Antibody Fv variants against a GrpB family protein

The target was a GrpB family protein: MRPIRLVDYDPAWPALFQSRSAAIATLLGHPADIHHIGSTSVPGLCAKPKLDIDAVLSSNEARINATEHLKKDGYVFHGDPYGADRWAFTKDEAPYGTRLYLCLSDNPAHRDRVLFRDYLCAHPEMAENYATLKRRLAEEANGDWDHYTGGKSDFVADILRRAFAALT

The starting Fv, numbered sequentially along each chain: VH: EVQLVQSGAEVKKPGESLKISCKGSGYKFTGYHIGWVRQMPGKGLEWMGIINLYYSLIRYSPSFQGQVTISADKSITTAYLQWSSLKASDTAMYYCARVNYFLSSGAADLWGQGTLVTVSS VL: DIVMTQTPLSSPVTLGQPASISCRSSQSLKNYYGIDALSWLQQRPGQPPRLLIYEASYRYSGVPDRFSGSGAGTDFTLKISRVEAEDVGVYYCMQGAMLPHTFGGGTKVEIK

Structure prediction before any mutation:
Amino acid sequence: MRPIRLVDYDPAWPALFQSRSAAIATLLGHPADIHHIGSTSVPGLCAKPKLDIDAVLSSNEARINATEHLKKDGYVFHGDPYGADRWAFTKDEAPYGTRLYLCLSDNPAHRDRVLFRDYLCAHPEMAENYATLKRRLAEEANGDWDHYTGGKSDFVADILRRAFAALT
Amino acid sequence: EVQLVQSGAEVKKPGESLKISCKGSGYKFTGYHIGWVRQMPGKGLEWMGIINLYYSLIRYSPSFQGQVTISADKSITTAYLQWSSLKASDTAMYYCARVNYFLSSGAADLWGQGTLVTVSS
Amino acid sequence: DIVMTQTPLSSPVTLGQPASISCRSSQSLKNYYGIDALSWLQQRPGQPPRLLIYEASYRYSGVPDRFSGSGAGTDFTLKISRVEAEDVGVYYCMQGAMLPHTFGGGTKVEIK
Repeated sequence: MRPIRLVDYDPAWPALFQSRSAAIATLLGHPADIHHIGSTSVPGLCAKPKLDIDAVLSSNEARINATEHLKKDGYVFHGDPYGADRWAFTKDEAPYGTRLYLCLSDNPAHRDRVLFRDYLCAHPEMAENYATLKRRLAEEANGDWDHYTGGKSDFVADILRRAFAALT
Repeated sequence: EVQLVQSGAEVKKPGESLKISCKGSGYKFTGYHIGWVRQMPGKGLEWMGIINLYYSLIRYSPSFQGQVTISADKSITTAYLQWSSLKASDTAMYYCARVNYFLSSGAADLWGQGTLVTVSS
Repeated sequence: DIVMTQTPLSSPVTLGQPASISCRSSQSLKNYYGIDALSWLQQRPGQPPRLLIYEASYRYSGVPDRFSGSGAGTDFTLKISRVEAEDVGVYYCMQGAMLPHTFGGGTKVEIK
């Protein structure tokens, strides 16, 4: 079991995202909708020191072609590690590395990440609850593996349920 | 307690259909993936495919794409492996396994007891 | 697909002596967290596989400390410090870094 390292929210993260988003948009070679996601996209939320970015492409051919462009620019390709039709890339950069995911329109994992972000941005108390959960899970990583996985899944499901209800 | 329990051994003829099951209990079913692993007689292990139980998305290994169907019923915490038309070359032991990407970086940390499928005329 | 190559294919060992099994991957197993997504499984005769080692070097719960894993990137080793009769079986490495996940070919450990 390895420690999880979190840093306090850095107000420079939105500007860093804009800069990296522009570079990624050029690099992909195809039109894409590019989204800041994950904890670094929620003001005030502690996070791992990596920017999470989703890029939504219009076809699988565009995604495959963009994969080759990214690899030439120093992105390491990791396939679709969660079997969620989101293809993962990493690039080590200063001051924070990039985790980039390519996906297609209507991807449910992408939808959920946007909903999760938007809900936490609108509800700072729930963002703090998430931060507390992440820190506790990092401290309790030895022992009940099944309890740890279940607790995180329950929180994410609850946030998504709330986000869905707010849309109606 | 925490376990995967598979359906019993099957003896079938070529051309018949088959659906075998893997029931998870004692843990949060949708918090993990379930994969199916084939072991032909005297051979090693090979992944057939994995189902993401949260999104109900399936990724097959290339040699099994189109050869089997993986599915799940979340309401009864059960995953399935299914053939529409069995061949003698499908004779093997089939395992289900639980995969955890968050705590073990994709290790198969829990295994069913196996289902022996024998296909012969 | 990531190819996993195990050596040796068979490891006959005298009781109480060490055994060492090598696993090499066709590409780095560092995942997007920078962690080696390599695990070791044991399959005793007539039994399903069971997890021994995850993330290259961490022992799974209930695994004796005579089992240890090491390595990084593309080159990994499983060691059994003193082989016992219950350690007879086939050992597999497996990568969890990329779908489809893949196994090594297996190493049979036997008492000679």

All structures and binding outcomes here came from prediction, and none was measured.

The first trial, heavy Y55M, gave a variant expected to bind far less tightly than its parent, the starting design. The tyrosine had rested against target P108, A109 and D112, hydrogen bonding to D112 and R113. With methionine, the complex could not be modelled reliably. This helical patch probably needed the ring, its hydroxyl or both, and the tyrosine stayed.

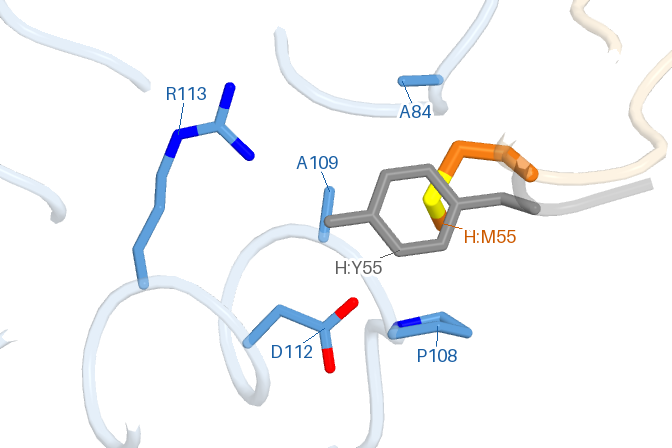
Heavy Y55M beside target P108, A109, D112 and R113, with the old side chain gray, the new one orange and target residues blue. In every panel, a dashed line is a polar contact in that particular model; the discussion ignores those that don't recur across predictions.

The heavy R59H variant seemed, by prediction, to bind about as strongly as the parent and was set aside. Arginine had formed salt bridges with target D80 and D85. Histidine instead hydrogen bonded to D85 and touched G83, suggesting that other contacts could replace the charge pairing on this acidic loop.

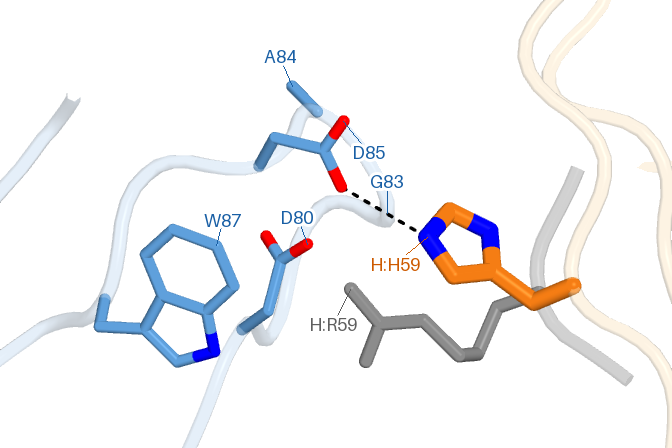
Heavy R59H with target D80, G83 and D85.

Predicted affinity following light L99H was maintained relative to the parent. Leucine had only grazed the target loop from D80 to G83, and histidine remained just as peripheral. The leucine was kept.

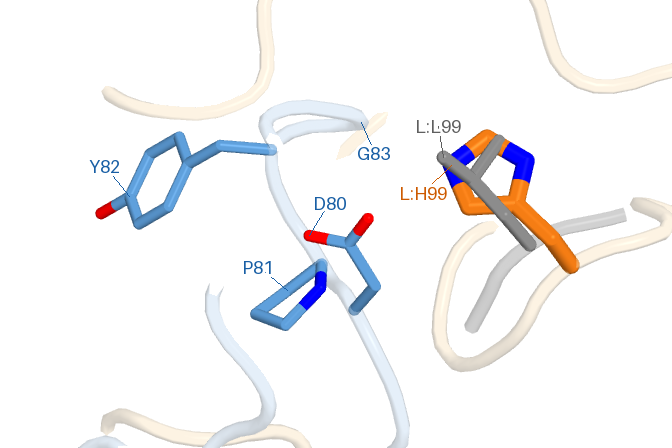
Light L99H with target D80, P81, Y82 and G83.

Modelled binding after heavy Y32T was on par with that of the parent, which stayed in place. The shorter threonine gave up a hydrogen bond to target D146 and packing against T149, and made no lasting contact of its own. Those interactions were apparently dispensable.

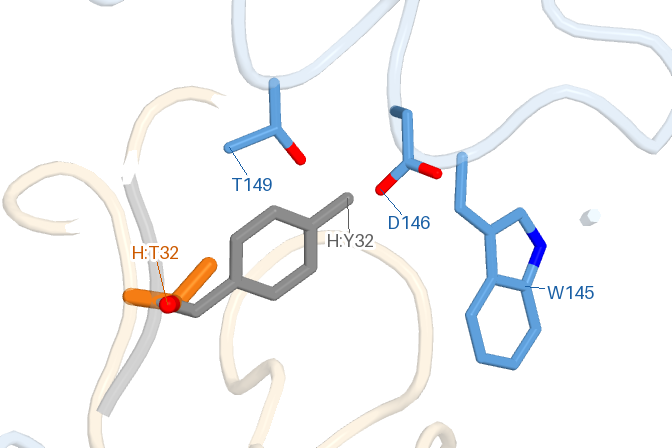
Heavy Y32T with target W145, D146 and T149.

With the parent as the baseline, heavy G31D raised predicted affinity sharply. Glycine in this CDR-H1 position had scarcely reached target T149 and S153, whereas aspartate lay against T149 and hydrogen bonded to S153. The gain plausibly came from a short polar side chain engaging two residues one helical turn apart. The mutation was carried forward.

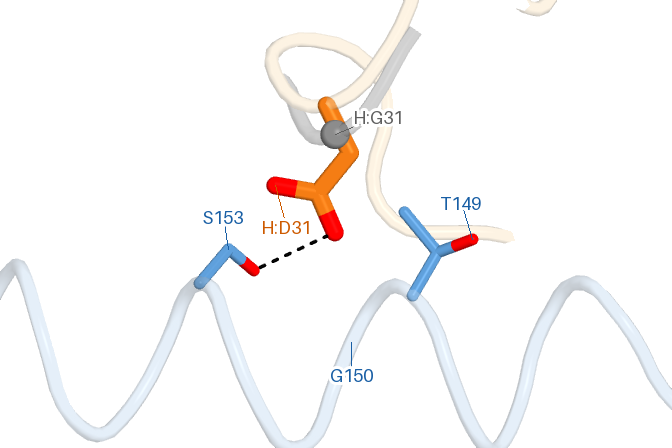
Heavy G31D with target T149, G150 and S153.

Under light Y32V, computed binding was better than the parent's. The CDR-L1 tyrosine had contacted target H78, P81 and Y82, with a hydrogen bond to Y82. Valine sat against the target strand residues H78 and T90, while light E55 gained contacts with target D144 and D146, and light Y58 hydrogen bonded to the target N142 backbone. A compact hydrophobic residue may have let the light chain settle more favorably. This variant became the parent.

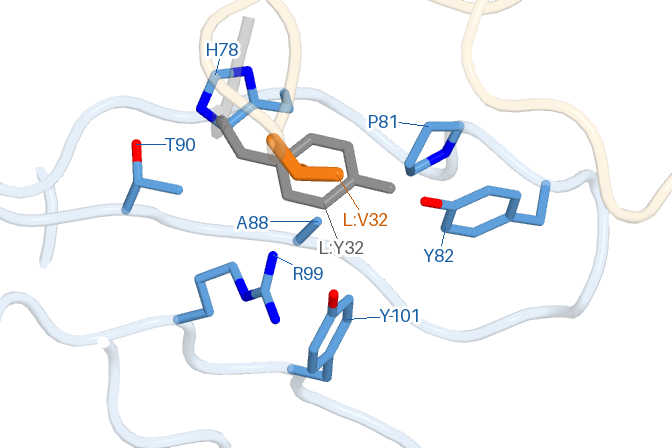
Light Y32V with target H78, P81, Y82 and T90.

The light G34D variant was expected to bind about as well as the parent and was not retained. Both glycine and aspartate only brushed target R2, so the added carboxylate found no salt bridge despite the nearby positive charge.

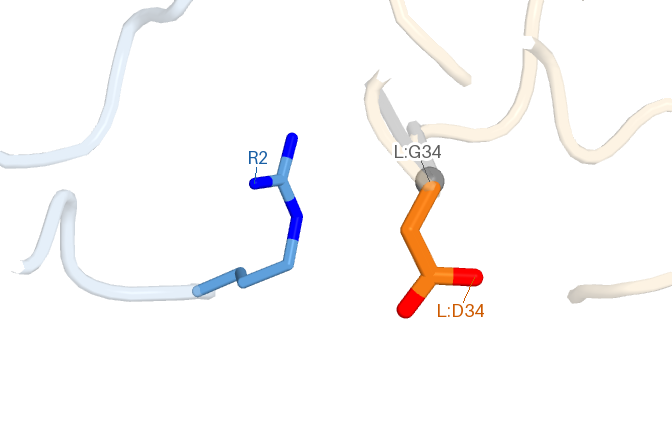
Light G34D with target R2.

In the prediction, the heavy L103F variant seemed to bind about as strongly as the parent. The CDR-H3 leucine had touched target D146 in the parent's model, whereas phenylalanine lay against target Y82. One contact appeared to have been traded for another without net benefit, and leucine stayed.

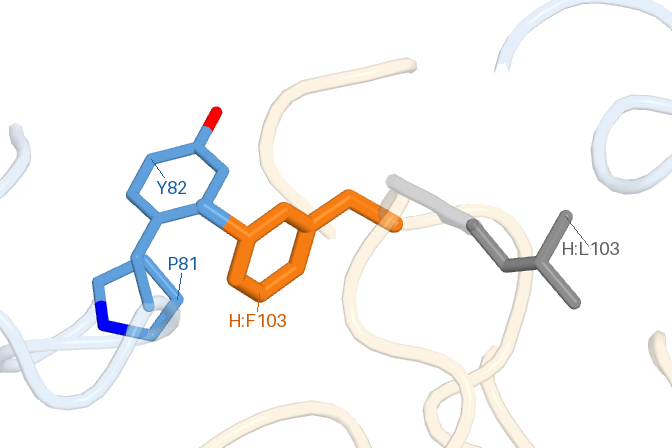
Heavy L103F with target P81 and Y82, the old binder superimposed on the new pose.

Following the paired mutations heavy F102E and light Y33D, predicted affinity increased over that of the parent. Heavy F102 had touched target S153 and made a backbone hydrogen bond to T149. The glutamate formed a salt bridge with target K152, and its backbone bonded to target R2. Light Y33 had hydrogen bonded to target Y82 and leaned on W145 and T149, whereas the aspartate paired with target R99.

The pose also shifted, with heavy K28 gaining a hydrogen bond to target S153 and a salt bridge to D154. Matching two basic target residues with acids was a likely source of the gain, although neither mutation could be credited alone. Both were carried forward.

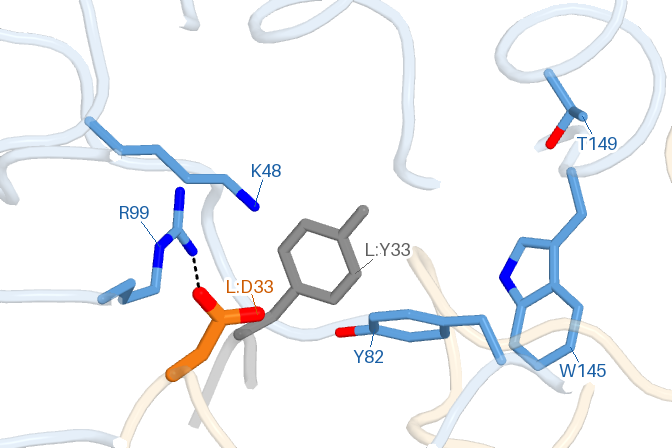
Light Y33D with target K48, Y82, R99, W145 and T149.

Computed binding after light I35F was on par with that of the parent. Isoleucine and phenylalanine both lay against target R2, so the larger ring seemed to offer nothing extra, and it was not adopted.

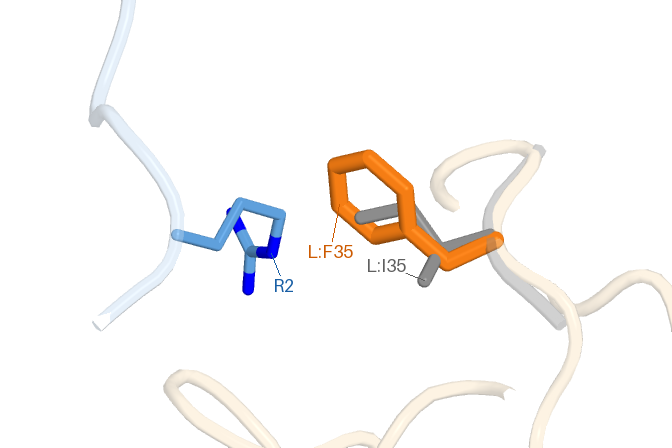
Light I35F with target R2.

Against the same parent, heavy Y101F kept predicted affinity at baseline. Either ring packed against target Y82, which suggested that the hydroxyl of this CDR-H3 tyrosine contributed little. The parent was unchanged.

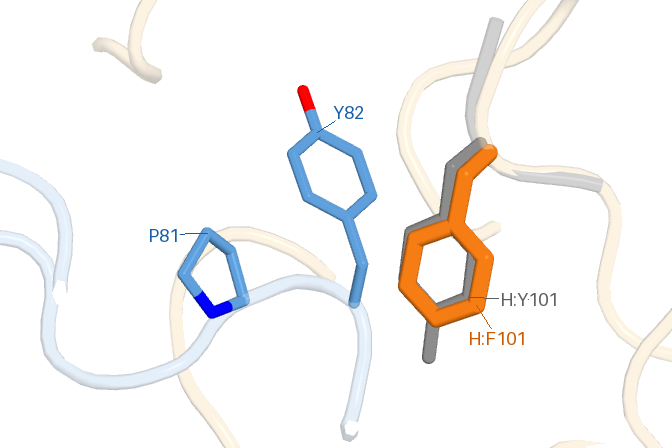
Heavy Y101F with target P81 and Y82.

Under light K30Q, modelled binding was essentially unaffected. Lysine and glutamine each made only glancing contact with target H78, so the charge probably mattered little at this edge of the interface. Lysine was retained.

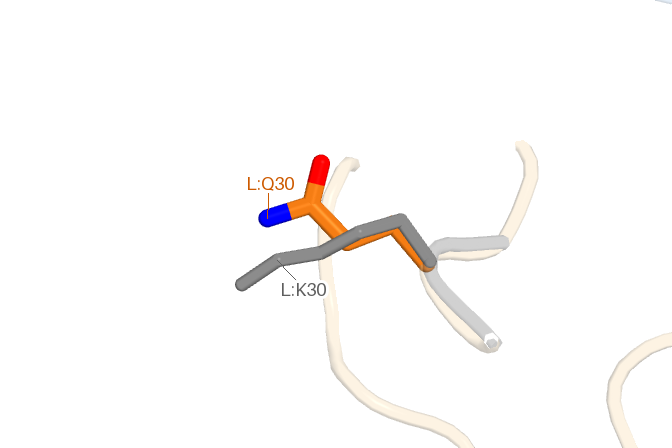
Light K30Q, with no target residue near enough to be drawn.

The variant combining heavy L103I and light N31S was expected to bind as well as the parent and went no further. In the shifted pose, heavy L103 nestled against target M1, W145 and Y148, and isoleucine met the same hydrophobic group. The light chain serine, like the asparagine before it, hardly reached target H78.

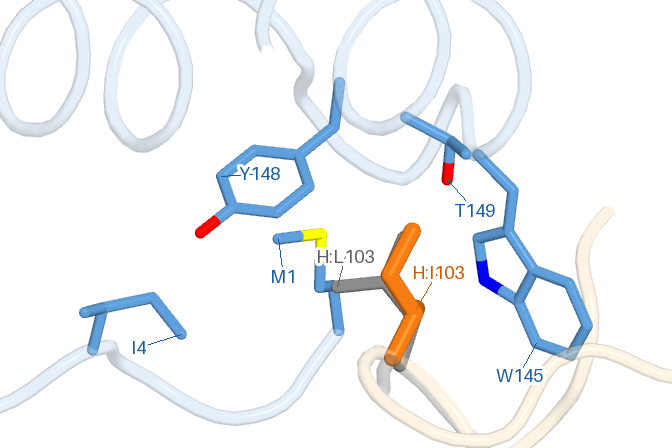
Heavy L103I with target M1, W145 and Y148.

The light Y54V variant appeared about equal to the parent in predicted binding strength. This framework tyrosine had hydrogen bonded to the backbone of target M1 and touched W145. Valine preserved only the W145 contact, implying that the hydrogen bond was not essential. The mutation was left out.

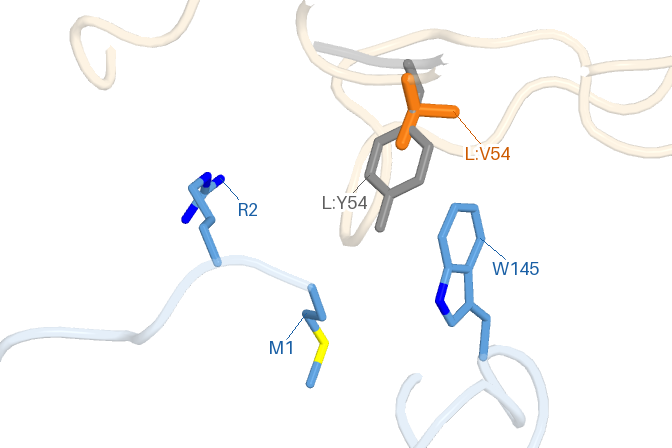
Light Y54V with target M1, R2 and W145.

Computed affinity following light Y60D was maintained, and the parent was kept. The CDR-L2 tyrosine had rested on target W145, which aspartate only skimmed. The contacts did not explain why losing this packing cost so little.

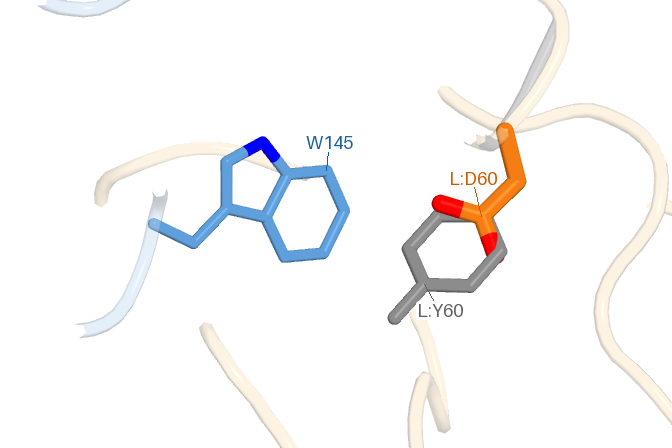
Light Y60D with target W145.

The best design overall carried heavy G31D and F102E with light Y32V and Y33D. Its interface was modelled with confidence, and it was predicted to bind far better than the starting Fv.

Its sequence was: VH: EVQLVQSGAEVKKPGESLKISCKGSGYKFTDYHIGWVRQMPGKGLEWMGIINLYYSLIRYSPSFQGQVTISADKSITTAYLQWSSLKASDTAMYYCARVNYELSSGAADLWGQGTLVTVSS VL: DIVMTQTPLSSPVTLGQPASISCRSSQSLKNVDGIDALSWLQQRPGQPPRLLIYEASYRYSGVPDRFSGSGAGTDFTLKISRVEAEDVGVYYCMQGAMLPHTFGGGTKVEIK

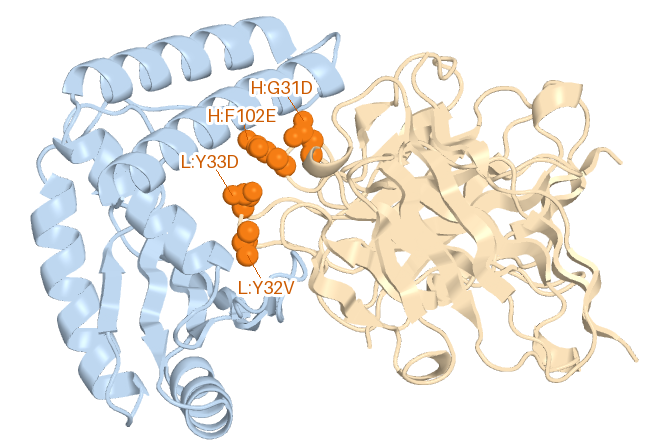
The whole final complex, with the target pale blue, the binder pale orange and side chains that differ from the start as orange spheres.

Taken together, the predictions favored a tyrosine at heavy 55 against the target helix around D112, an aspartate at heavy 31 reaching target T149 and S153, and a small hydrophobic residue at light 32 against target H78 and T90. They also favored acids at heavy 102 and light 33, tested only as a pair, facing target K152 and R99 respectively.

Around these positions, the preferred model placed an aromatic ring at heavy 101 on target Y82 and a hydrophobic side chain at heavy 103 on target W145 and Y148. Salt bridges joined heavy K28, heavy R98 and light E55 to target D154, D146 and R2 respectively, although no trial mutated those three binder residues. Extra bulk or charge near target R2 and substitutions at the rim brought no predicted benefit. The clearest thing to avoid was giving up heavy Y55, at least for a flexible, nonpolar residue such as methionine.